Antibody Contacts on a Zitchvirus Helix-Turn-Helix Protein

A helical arginine, offering both a positive charge and a flat surface for packing, is the most distinctive residue of this site. It belongs to the target, a helix-turn-helix DNA binding domain protein from an unclassified Zitchvirus, and the binder is an antibody Fv. All structures and changes in binding described here come from computation rather than measurement.

Target sequence: MTDKPRLLRQGQAAEYIGVGISTIQRMIASGALPTVQLTPKGWPMIDRHDLDAYIEQRKQAKEIAG

Starting design: VH: QVQLQQSGAELMKPGASVKISCKATGYSLTLDFVEWVKQRPGHGLEWIGEINPGFGLINYNEKFKGKATFTADTSSNTAYMQLSSLTSEDSAVYYCARFGDGKTDAFDYWGQGTSVTVSS VL: DIKMTQSPSSMYASLGERVTITCKASQDISNKLSWFQQKPGKSPKTLIYRASTLFDGVPSRFSGSGSGQDYSLTISSLEYEDMGIYYCLQNQSLPPTFGSGTKLEIK

Predicted starting complex, target first:
């Protein structure tokens, strides 16, 4: 069990990976980052594991494409 | 000092394709979005779309899907926009700009512009 | 898409005069508004970001204000070099959208 929340608000997701909130919003808009809608009118949440997976994909894609 | 240097003016025939470059100095393209903007006399400014090479993110304005294609070469710190199937409606000045996410949250530095003229 | 209504479309002003240009967004843009200046034949230059923050190297006679849907750019004392076209831009939502511009001329 981690001491960090799994579901993050957009600002928390931005802090987690060290970017501004606009980058998170653009990741969502492009379809690169899935969201979790806990309530119909609530802000979309981000699963921290999806952020981790995204970063891992970028690390591997850079090595292969390089 | 942050600077965006664009490729030179292009005179094109209808139906051709053109590729415009935007070379960044003073920062790494992988850190921020490169924004592309079209300016025509009498039509104002239009956002074409953006690319963040580090995150592999591309967003197009729906109006320009199929017209514009974005790429980047991180080793030369250069972003590219290709315009396809050119018509006289594509005659414009095209700008690149940096979006300073978490800094300015704005298009803070602009390239000098690239004029594309499509002969009709 | 968020529509930006910029006014006036053009204006004449005297040297030393206080000039105000406005932009109204069709919805709340949470101060994610910037102003830039474009002189003939030149690229845009950023003046103000986040509604009210002056960009580096921009003279202090420029200021921005507003919140929500309503924003203003003010030039406290007009100088000859301030002639040009002024645009606002919202960056709250994709697509980012521009105001139609305000042409500022010295009479």

Numbering runs sequentially along each chain. Antibody residues are marked heavy or light, and unmarked residues are the target's. Each variant is compared with the parent, the best design so far.

In heavy Phe33Gln/Gly102Leu, the original CDR-H1 ring packs against Thr23 and Arg26, while the CDR-H3 glycine grazes Gly20. The change is predicted to be neutral for binding, and the parent stays. The glutamine only brushes the ring's partners, but the leucine reaches Val19, so a loss and a gain may cancel.

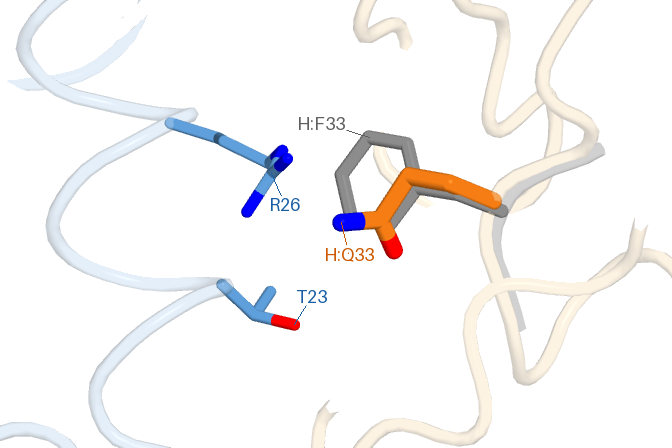
Heavy Phe33Gln beside Thr23 and Arg26, with the old side chain gray, the new one orange and target residues blue. In every panel, a dashed line is a polar contact in that particular model; the text follows the consensus of the predictions, so the two can differ.

Heavy Ser28Asn with light Asn91Ser alters a serine without lasting contacts and a CDR-L3 asparagine hydrogen-bonded to Arg26. Judged against the parent, the modelled hold is looser. Neither replacement engages the target, so the missing bond is a plausible cause.

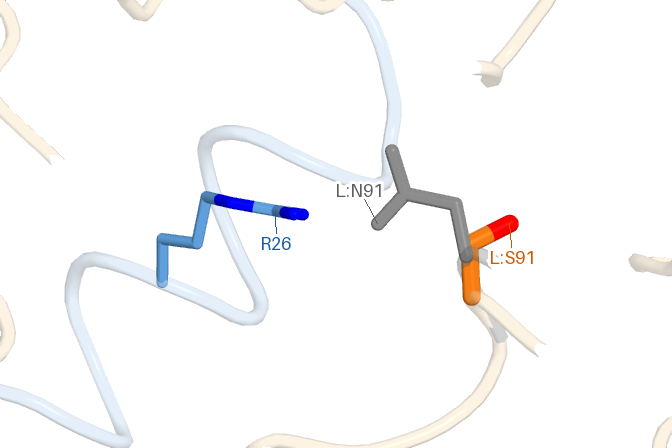
Light Asn91Ser near Arg26.

Heavy Phe55Trp with light Pro96Ala replaces a CDR-H2 ring lying against Ile17, Val19, Thr23 and Tyr54, and a proline at the edge of Arg26. Predicted binding stays put, as does the parent. The tryptophan exchanges Thr23 for Met27 and the alanine makes no contact; this largely hydrophobic patch apparently accommodates a bigger ring.

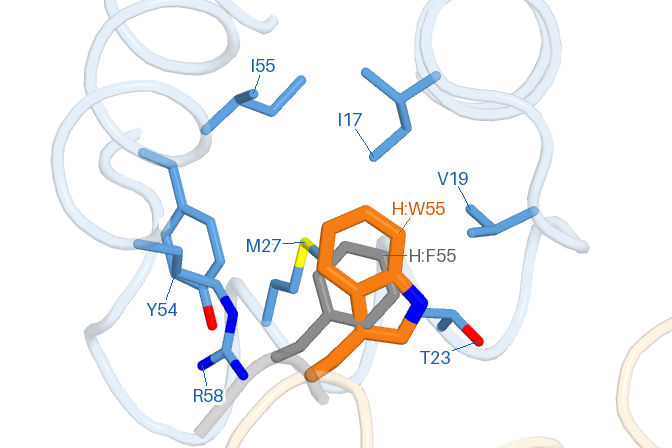
Heavy Phe55Trp among Ile17, Val19, Thr23, Met27 and Tyr54.

Heavy Pro53Tyr/Gly54Ser/Leu57Lys changes two CDR-H2 residues whose backbones bond to Arg58 and a leucine resting on Met27. The combination hurts predicted binding badly, and no reliable complex emerges. Losing proline and glycine could reshape the loop, and lysine is an unlikely partner for methionine.

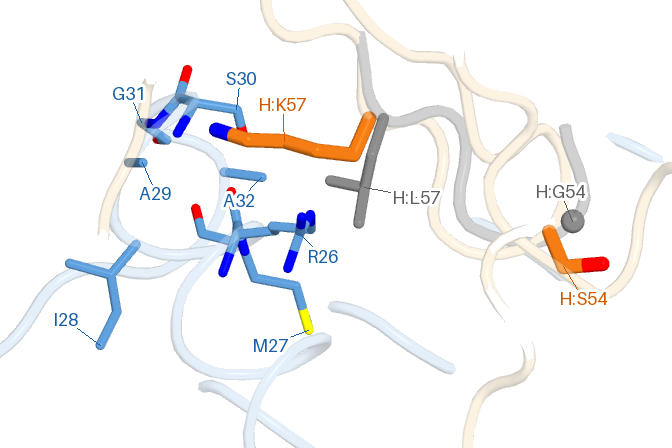
Heavy Leu57Lys/Gly54Ser overlaid on the parent's pose, near Met27 and Ser30.

Heavy Glu50Phe with light Asn91Thr replaces two partners of Arg26, a salt-bridging glutamate and the hydrogen-bonding asparagine. The computed hold is firmer, and this variant becomes the parent. The phenylalanine packs on Arg26, heavy Glu35 takes up the salt bridge, and the threonine skims Ser22. The arginine thus gains an aromatic neighbour while keeping a countercharge, which may explain the improvement.

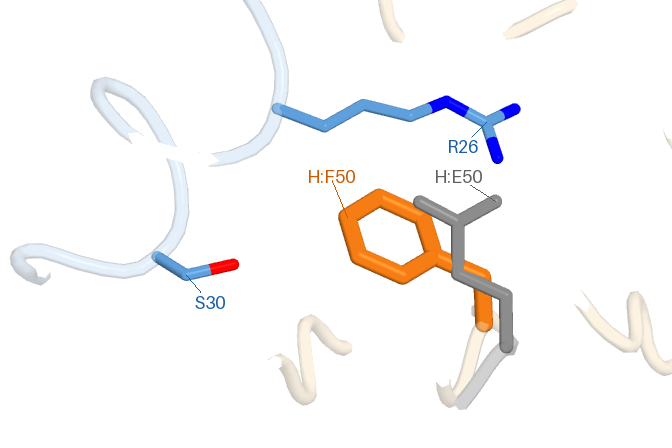
Heavy Glu50Phe with Arg26 and Ser30.

Heavy Phe55Lys/Asp101Ile removes the ring on Val19 and Thr23, along with a CDR-H3 aspartate that bonds to the Thr23 side chain and the backbones of Gly20, Ser22 and Thr23. Predicted binding drops steeply, leaving the pose uncertain. Aspartate suits the exposed amides at the start of a helix, which isoleucine cannot satisfy, and the lysine brings charge to a greasy patch.

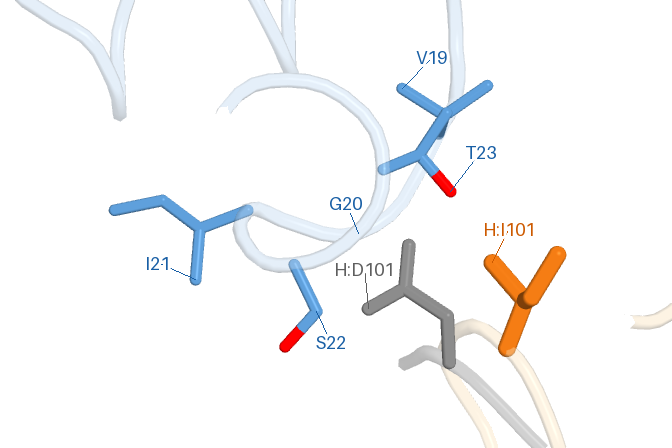
Heavy Asp101Ile overlaid on the parent's pose, beside Gly20, Ser22 and Thr23.

Heavy Gly54Glu/Phe55Tyr with light Pro96Leu alters the glycine bonded to Arg58, the same ring, and the proline bordering Arg26. The change is expected to hurt binding. Although the glutamate forms a salt bridge with Lys62, the tyrosine loses Val19 and the leucine remains peripheral. The new ion pair may be too exposed to repay the substitutions.

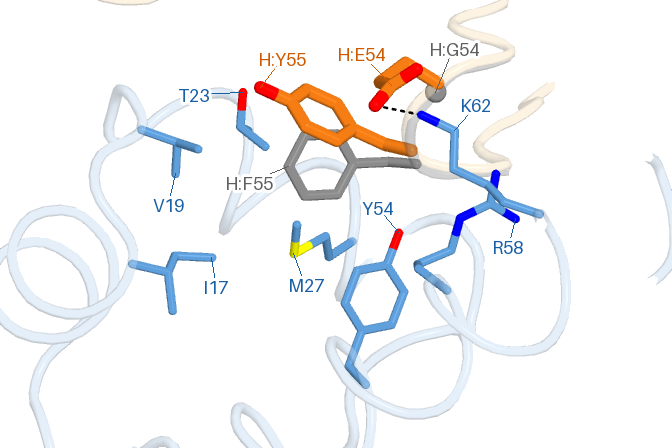
Heavy Phe55Tyr/Gly54Glu with Val19, Thr23, Tyr54, Arg58 and Lys62.

Heavy Phe50Glu/Pro53Ala exchanges the ring on Arg26 and the proline bonded to Arg58. The modelled hold is looser than the parent's. The glutamate recovers its salt bridge and the alanine keeps the backbone bond, but heavy Ile58 and heavy Asn59 lose bonds to Ser30 and Ala29. Either mutation could have shifted CDR-H2.

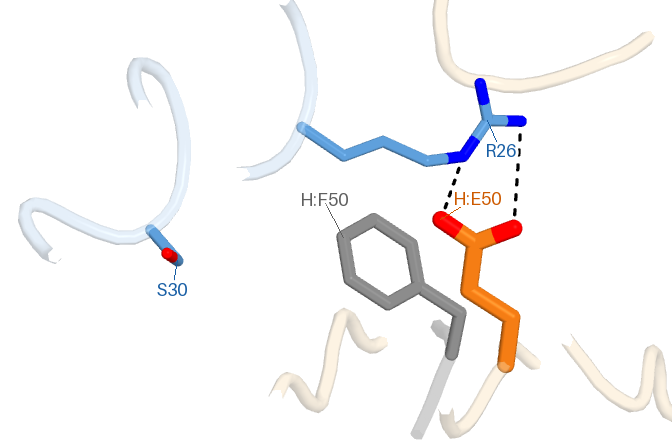
Heavy Phe50Glu with Arg26 and Ser30.

Heavy Gly56Ser/Leu57Gln with light Leu94Ala changes a glycine close to Tyr54 and Arg58, and leucines packed on Met27 and Arg26, respectively. Computed binding falls sharply, and the antibody cannot be placed reliably. Stripping away both leucines probably costs hydrophobic contact, though the glycine may also matter to the turn.

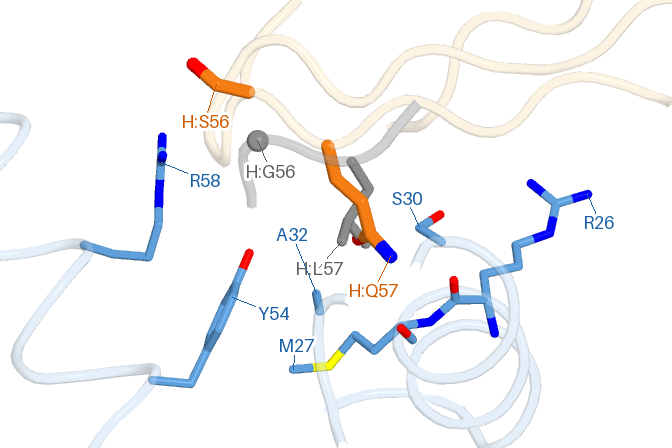
Heavy Leu57Gln/Gly56Ser overlaid on the parent's pose, near Met27, Tyr54 and Arg58.

Heavy Phe50Glu/Gly102Leu with light Thr91Asp replaces the ring on Arg26 and two residues grazing Gly20 and Ser22. The prediction is neutral for binding, so the parent is retained. The glutamate pairs with Arg26, the leucine covers Val19 and Gly20, and the aspartate finds no steady partner. Added packing may offset the ring's removal.

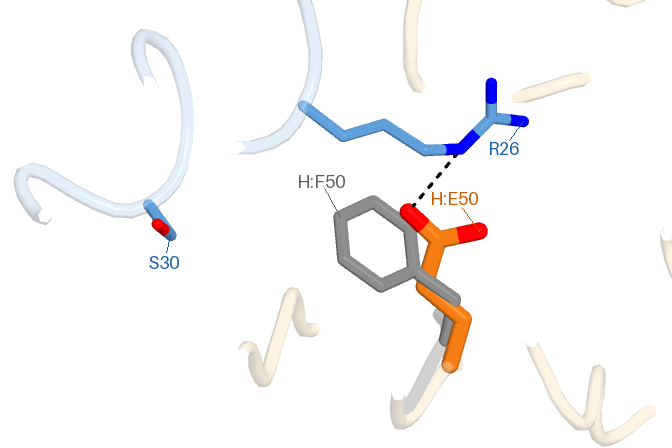
Heavy Phe50Glu beside Arg26 and Ser30.

Heavy Leu57Asp/Gly102Asp puts acids in place of the leucine on Met27 and the glycine near Gly20. The predicted hold is looser. The first aspartate bonds to Tyr54 and the second touches Gly20, but CDR-H2 loses backbone bonds to Tyr54 and Arg58. The leucine may help seat that loop.

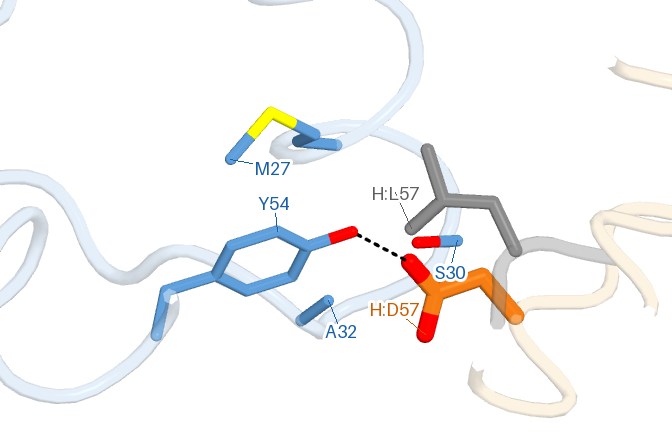
Heavy Leu57Asp near Met27 and Tyr54.

Heavy Phe55Leu with light Pro96Glu replaces the ring on Val19 and Thr23 and the proline just reaching Arg26. Predicted binding goes up, making this the new parent. The leucine packs on Tyr54 and bonds through its backbone to Tyr54 and Arg58, while the glutamate forms a salt bridge with Arg26. Further charge pairing plausibly helps, although neither mutation is tested alone.

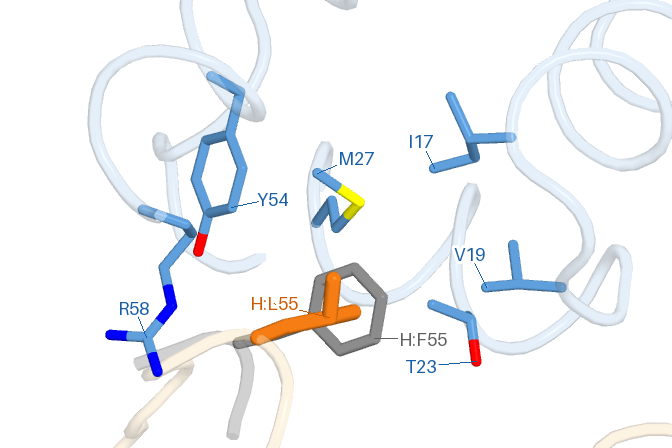
Heavy Phe55Leu with Val19, Thr23, Tyr54 and Arg58.

Heavy Asp101Thr with light Glu96Arg removes the aspartate bonded to Gly20 and Thr23 and the glutamate paired with Arg26. The change is computed to hurt binding severely, and yields no trustworthy structure. The introduced arginine probably repels Arg26, and threonine may cap the helix poorly.

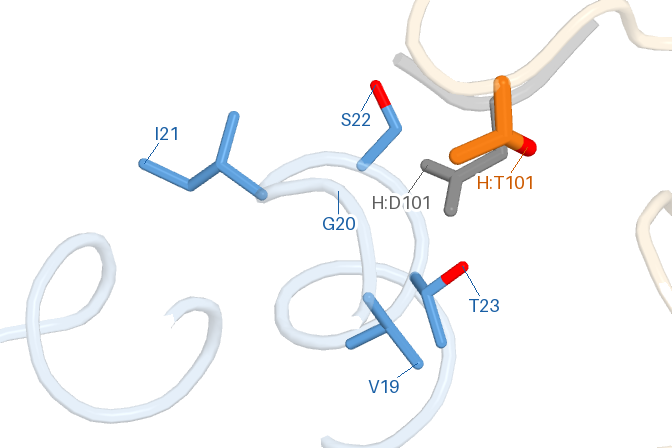
Heavy Asp101Thr overlaid on the parent's pose, beside Gly20 and Thr23.

Heavy Phe99Leu with light Leu94Lys alters a CDR-H3 ring against Ser22 and Arg26 and a leucine now lying on Ala29. The modelled hold is far looser, with no dependable pose. Losing a flat face beside Arg26 or adding positive charge nearby could each be responsible.

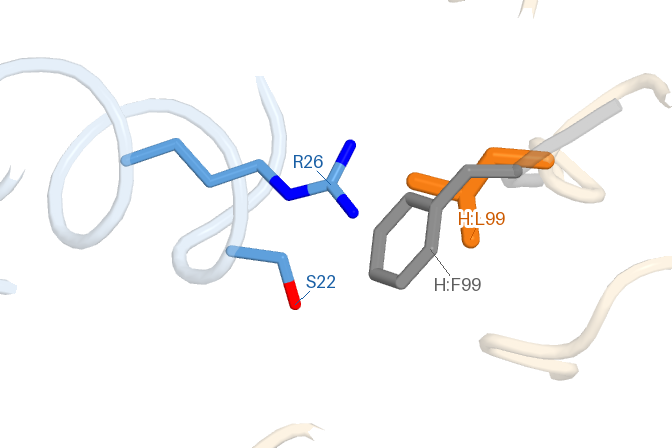
Heavy Phe99Leu overlaid on the parent's pose, with Ser22 and Arg26.

Heavy Phe50Glu/Gly100Arg/Gly102Leu changes the ring on Arg26, a glycine without stable contacts, and the glycine skirting Gly20. Expected binding goes down. The glutamate pairs with Arg26 and the leucine meets Val19 and Gly20, while the new arginine finds no partner. CDR-H2 loses contacts with Arg26, Ser30 and Arg58, which may outweigh the gains.

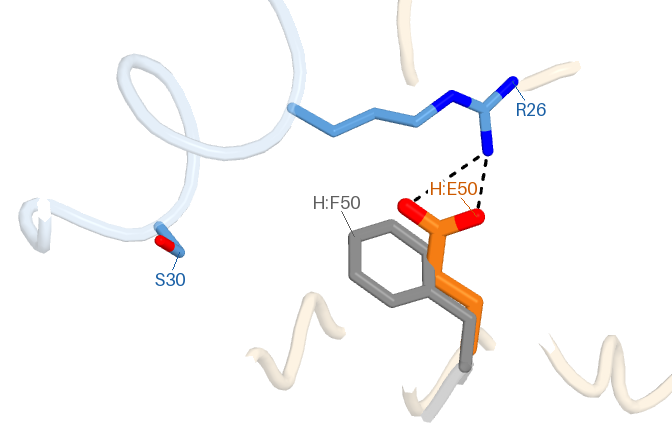
Heavy Phe50Glu near Arg26 and Ser30.

Heavy Phe33Leu/Leu55Met replaces the ring spanning Thr23 and Arg26 and the leucine on Tyr54. The change hurts predicted binding. The new leucine retains only Arg26, whereas the methionine spreads across Ile17, Val19, Met27 and Tyr54. With packing both gained and lost, the contacts do not clearly explain the decline.

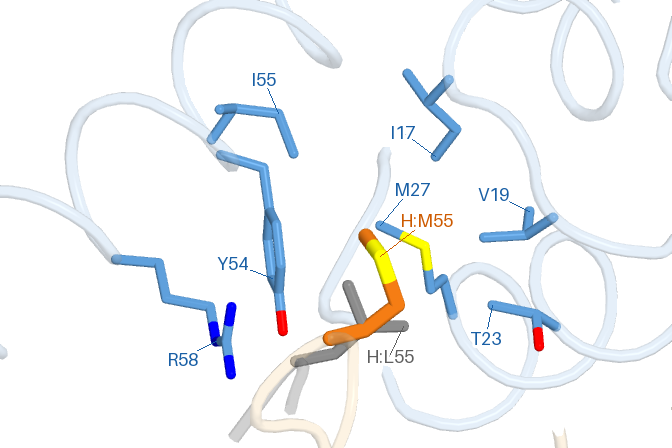
Heavy Leu55Met among Ile17, Val19, Met27 and Tyr54.

Heavy Phe33Thr/Asp101Thr substitutes that same ring and the aspartate bonded to Gly20 and Thr23. The computed hold is much looser than the parent's. The first threonine scarcely reaches Arg26, and the second makes only a backbone bond with Gly20. Both lose Thr23, a likely cost even though heavy Asp105 gains contacts nearby.

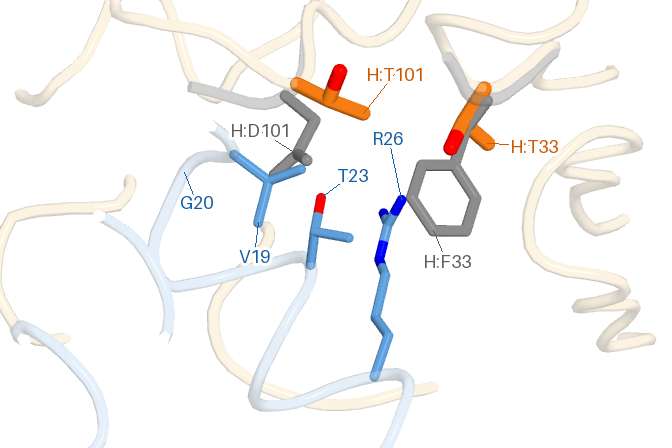
Heavy Asp101Thr/Phe33Thr with Gly20, Thr23 and Arg26, the parent overlaid on the variant's pose.

Heavy Asn52His/Gly102Leu with light Ser30Asp changes the glycine beside Gly20 and two residues lacking steady contacts. Predicted binding goes up, and the mutations are kept. Only the leucine engages the target, packing on Val19 and Gly20, while heavy Asp101 gives up some contacts. That packing may help, but earlier variants containing it bring no gain, so the other mutations or the changed background may contribute.

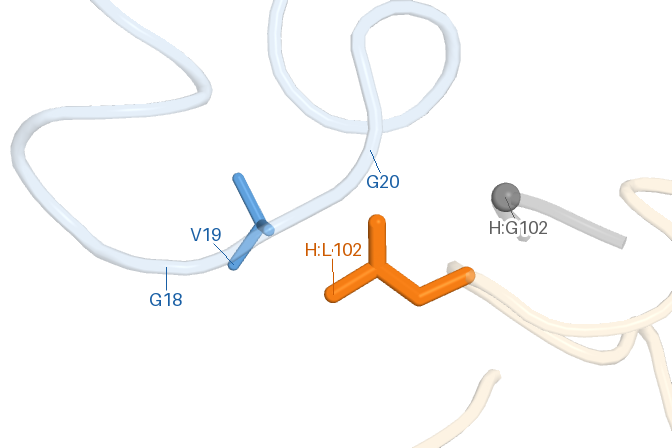
Heavy Gly102Leu beside Gly18, Val19 and Gly20.

This variant is the best overall, with a confidently modelled interface and far stronger predicted binding than the starting design. It carries heavy Glu50Phe/Asn52His/Phe55Leu/Gly102Leu and light Ser30Asp/Asn91Thr/Pro96Glu.

Final design: VH: QVQLQQSGAELMKPGASVKISCKATGYSLTLDFVEWVKQRPGHGLEWIGFIHPGLGLINYNEKFKGKATFTADTSSNTAYMQLSSLTSEDSAVYYCARFGDLKTDAFDYWGQGTSVTVSS VL: DIKMTQSPSSMYASLGERVTITCKASQDIDNKLSWFQQKPGKSPKTLIYRASTLFDGVPSRFSGSGSGQDYSLTISSLEYEDMGIYYCLQTQSLPETFGSGTKLEIK

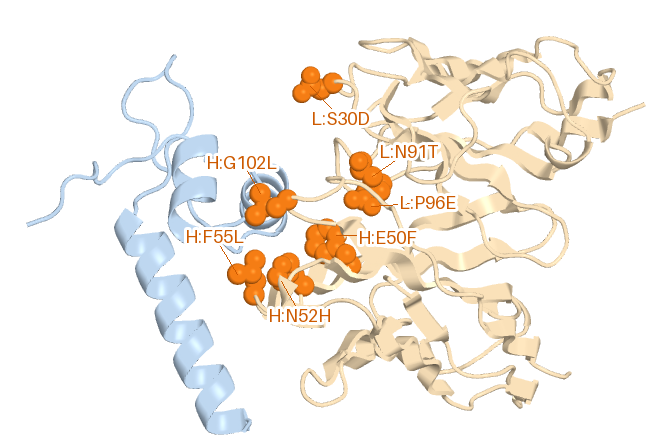
The final complex, with the target pale blue, the antibody pale orange and side chains differing from the start as orange spheres.

The predictions favor surrounding Arg26 with both rings and acids: phenylalanines at heavy 33, 50 and 99, and glutamates at heavy 35 and light 96. At the start of that helix they favor heavy Asp101 bonding to Gly20 and Thr23, with heavy Asp105 reaching Ser22. Leucines suit the neighbouring surfaces, with heavy 55 on Tyr54, heavy 57 on Met27, heavy 102 on Val19 and light 94 on Ala29, while heavy Pro53 and heavy Gly54 present backbone to Arg58.

Since every variant combines mutations, individual preferences remain inferences. The predictions argue against positive charge near Arg26, polar replacements for heavy Leu57, substitution of heavy Asp101, and disturbance of the proline and glycines in the CDR-H2 turn.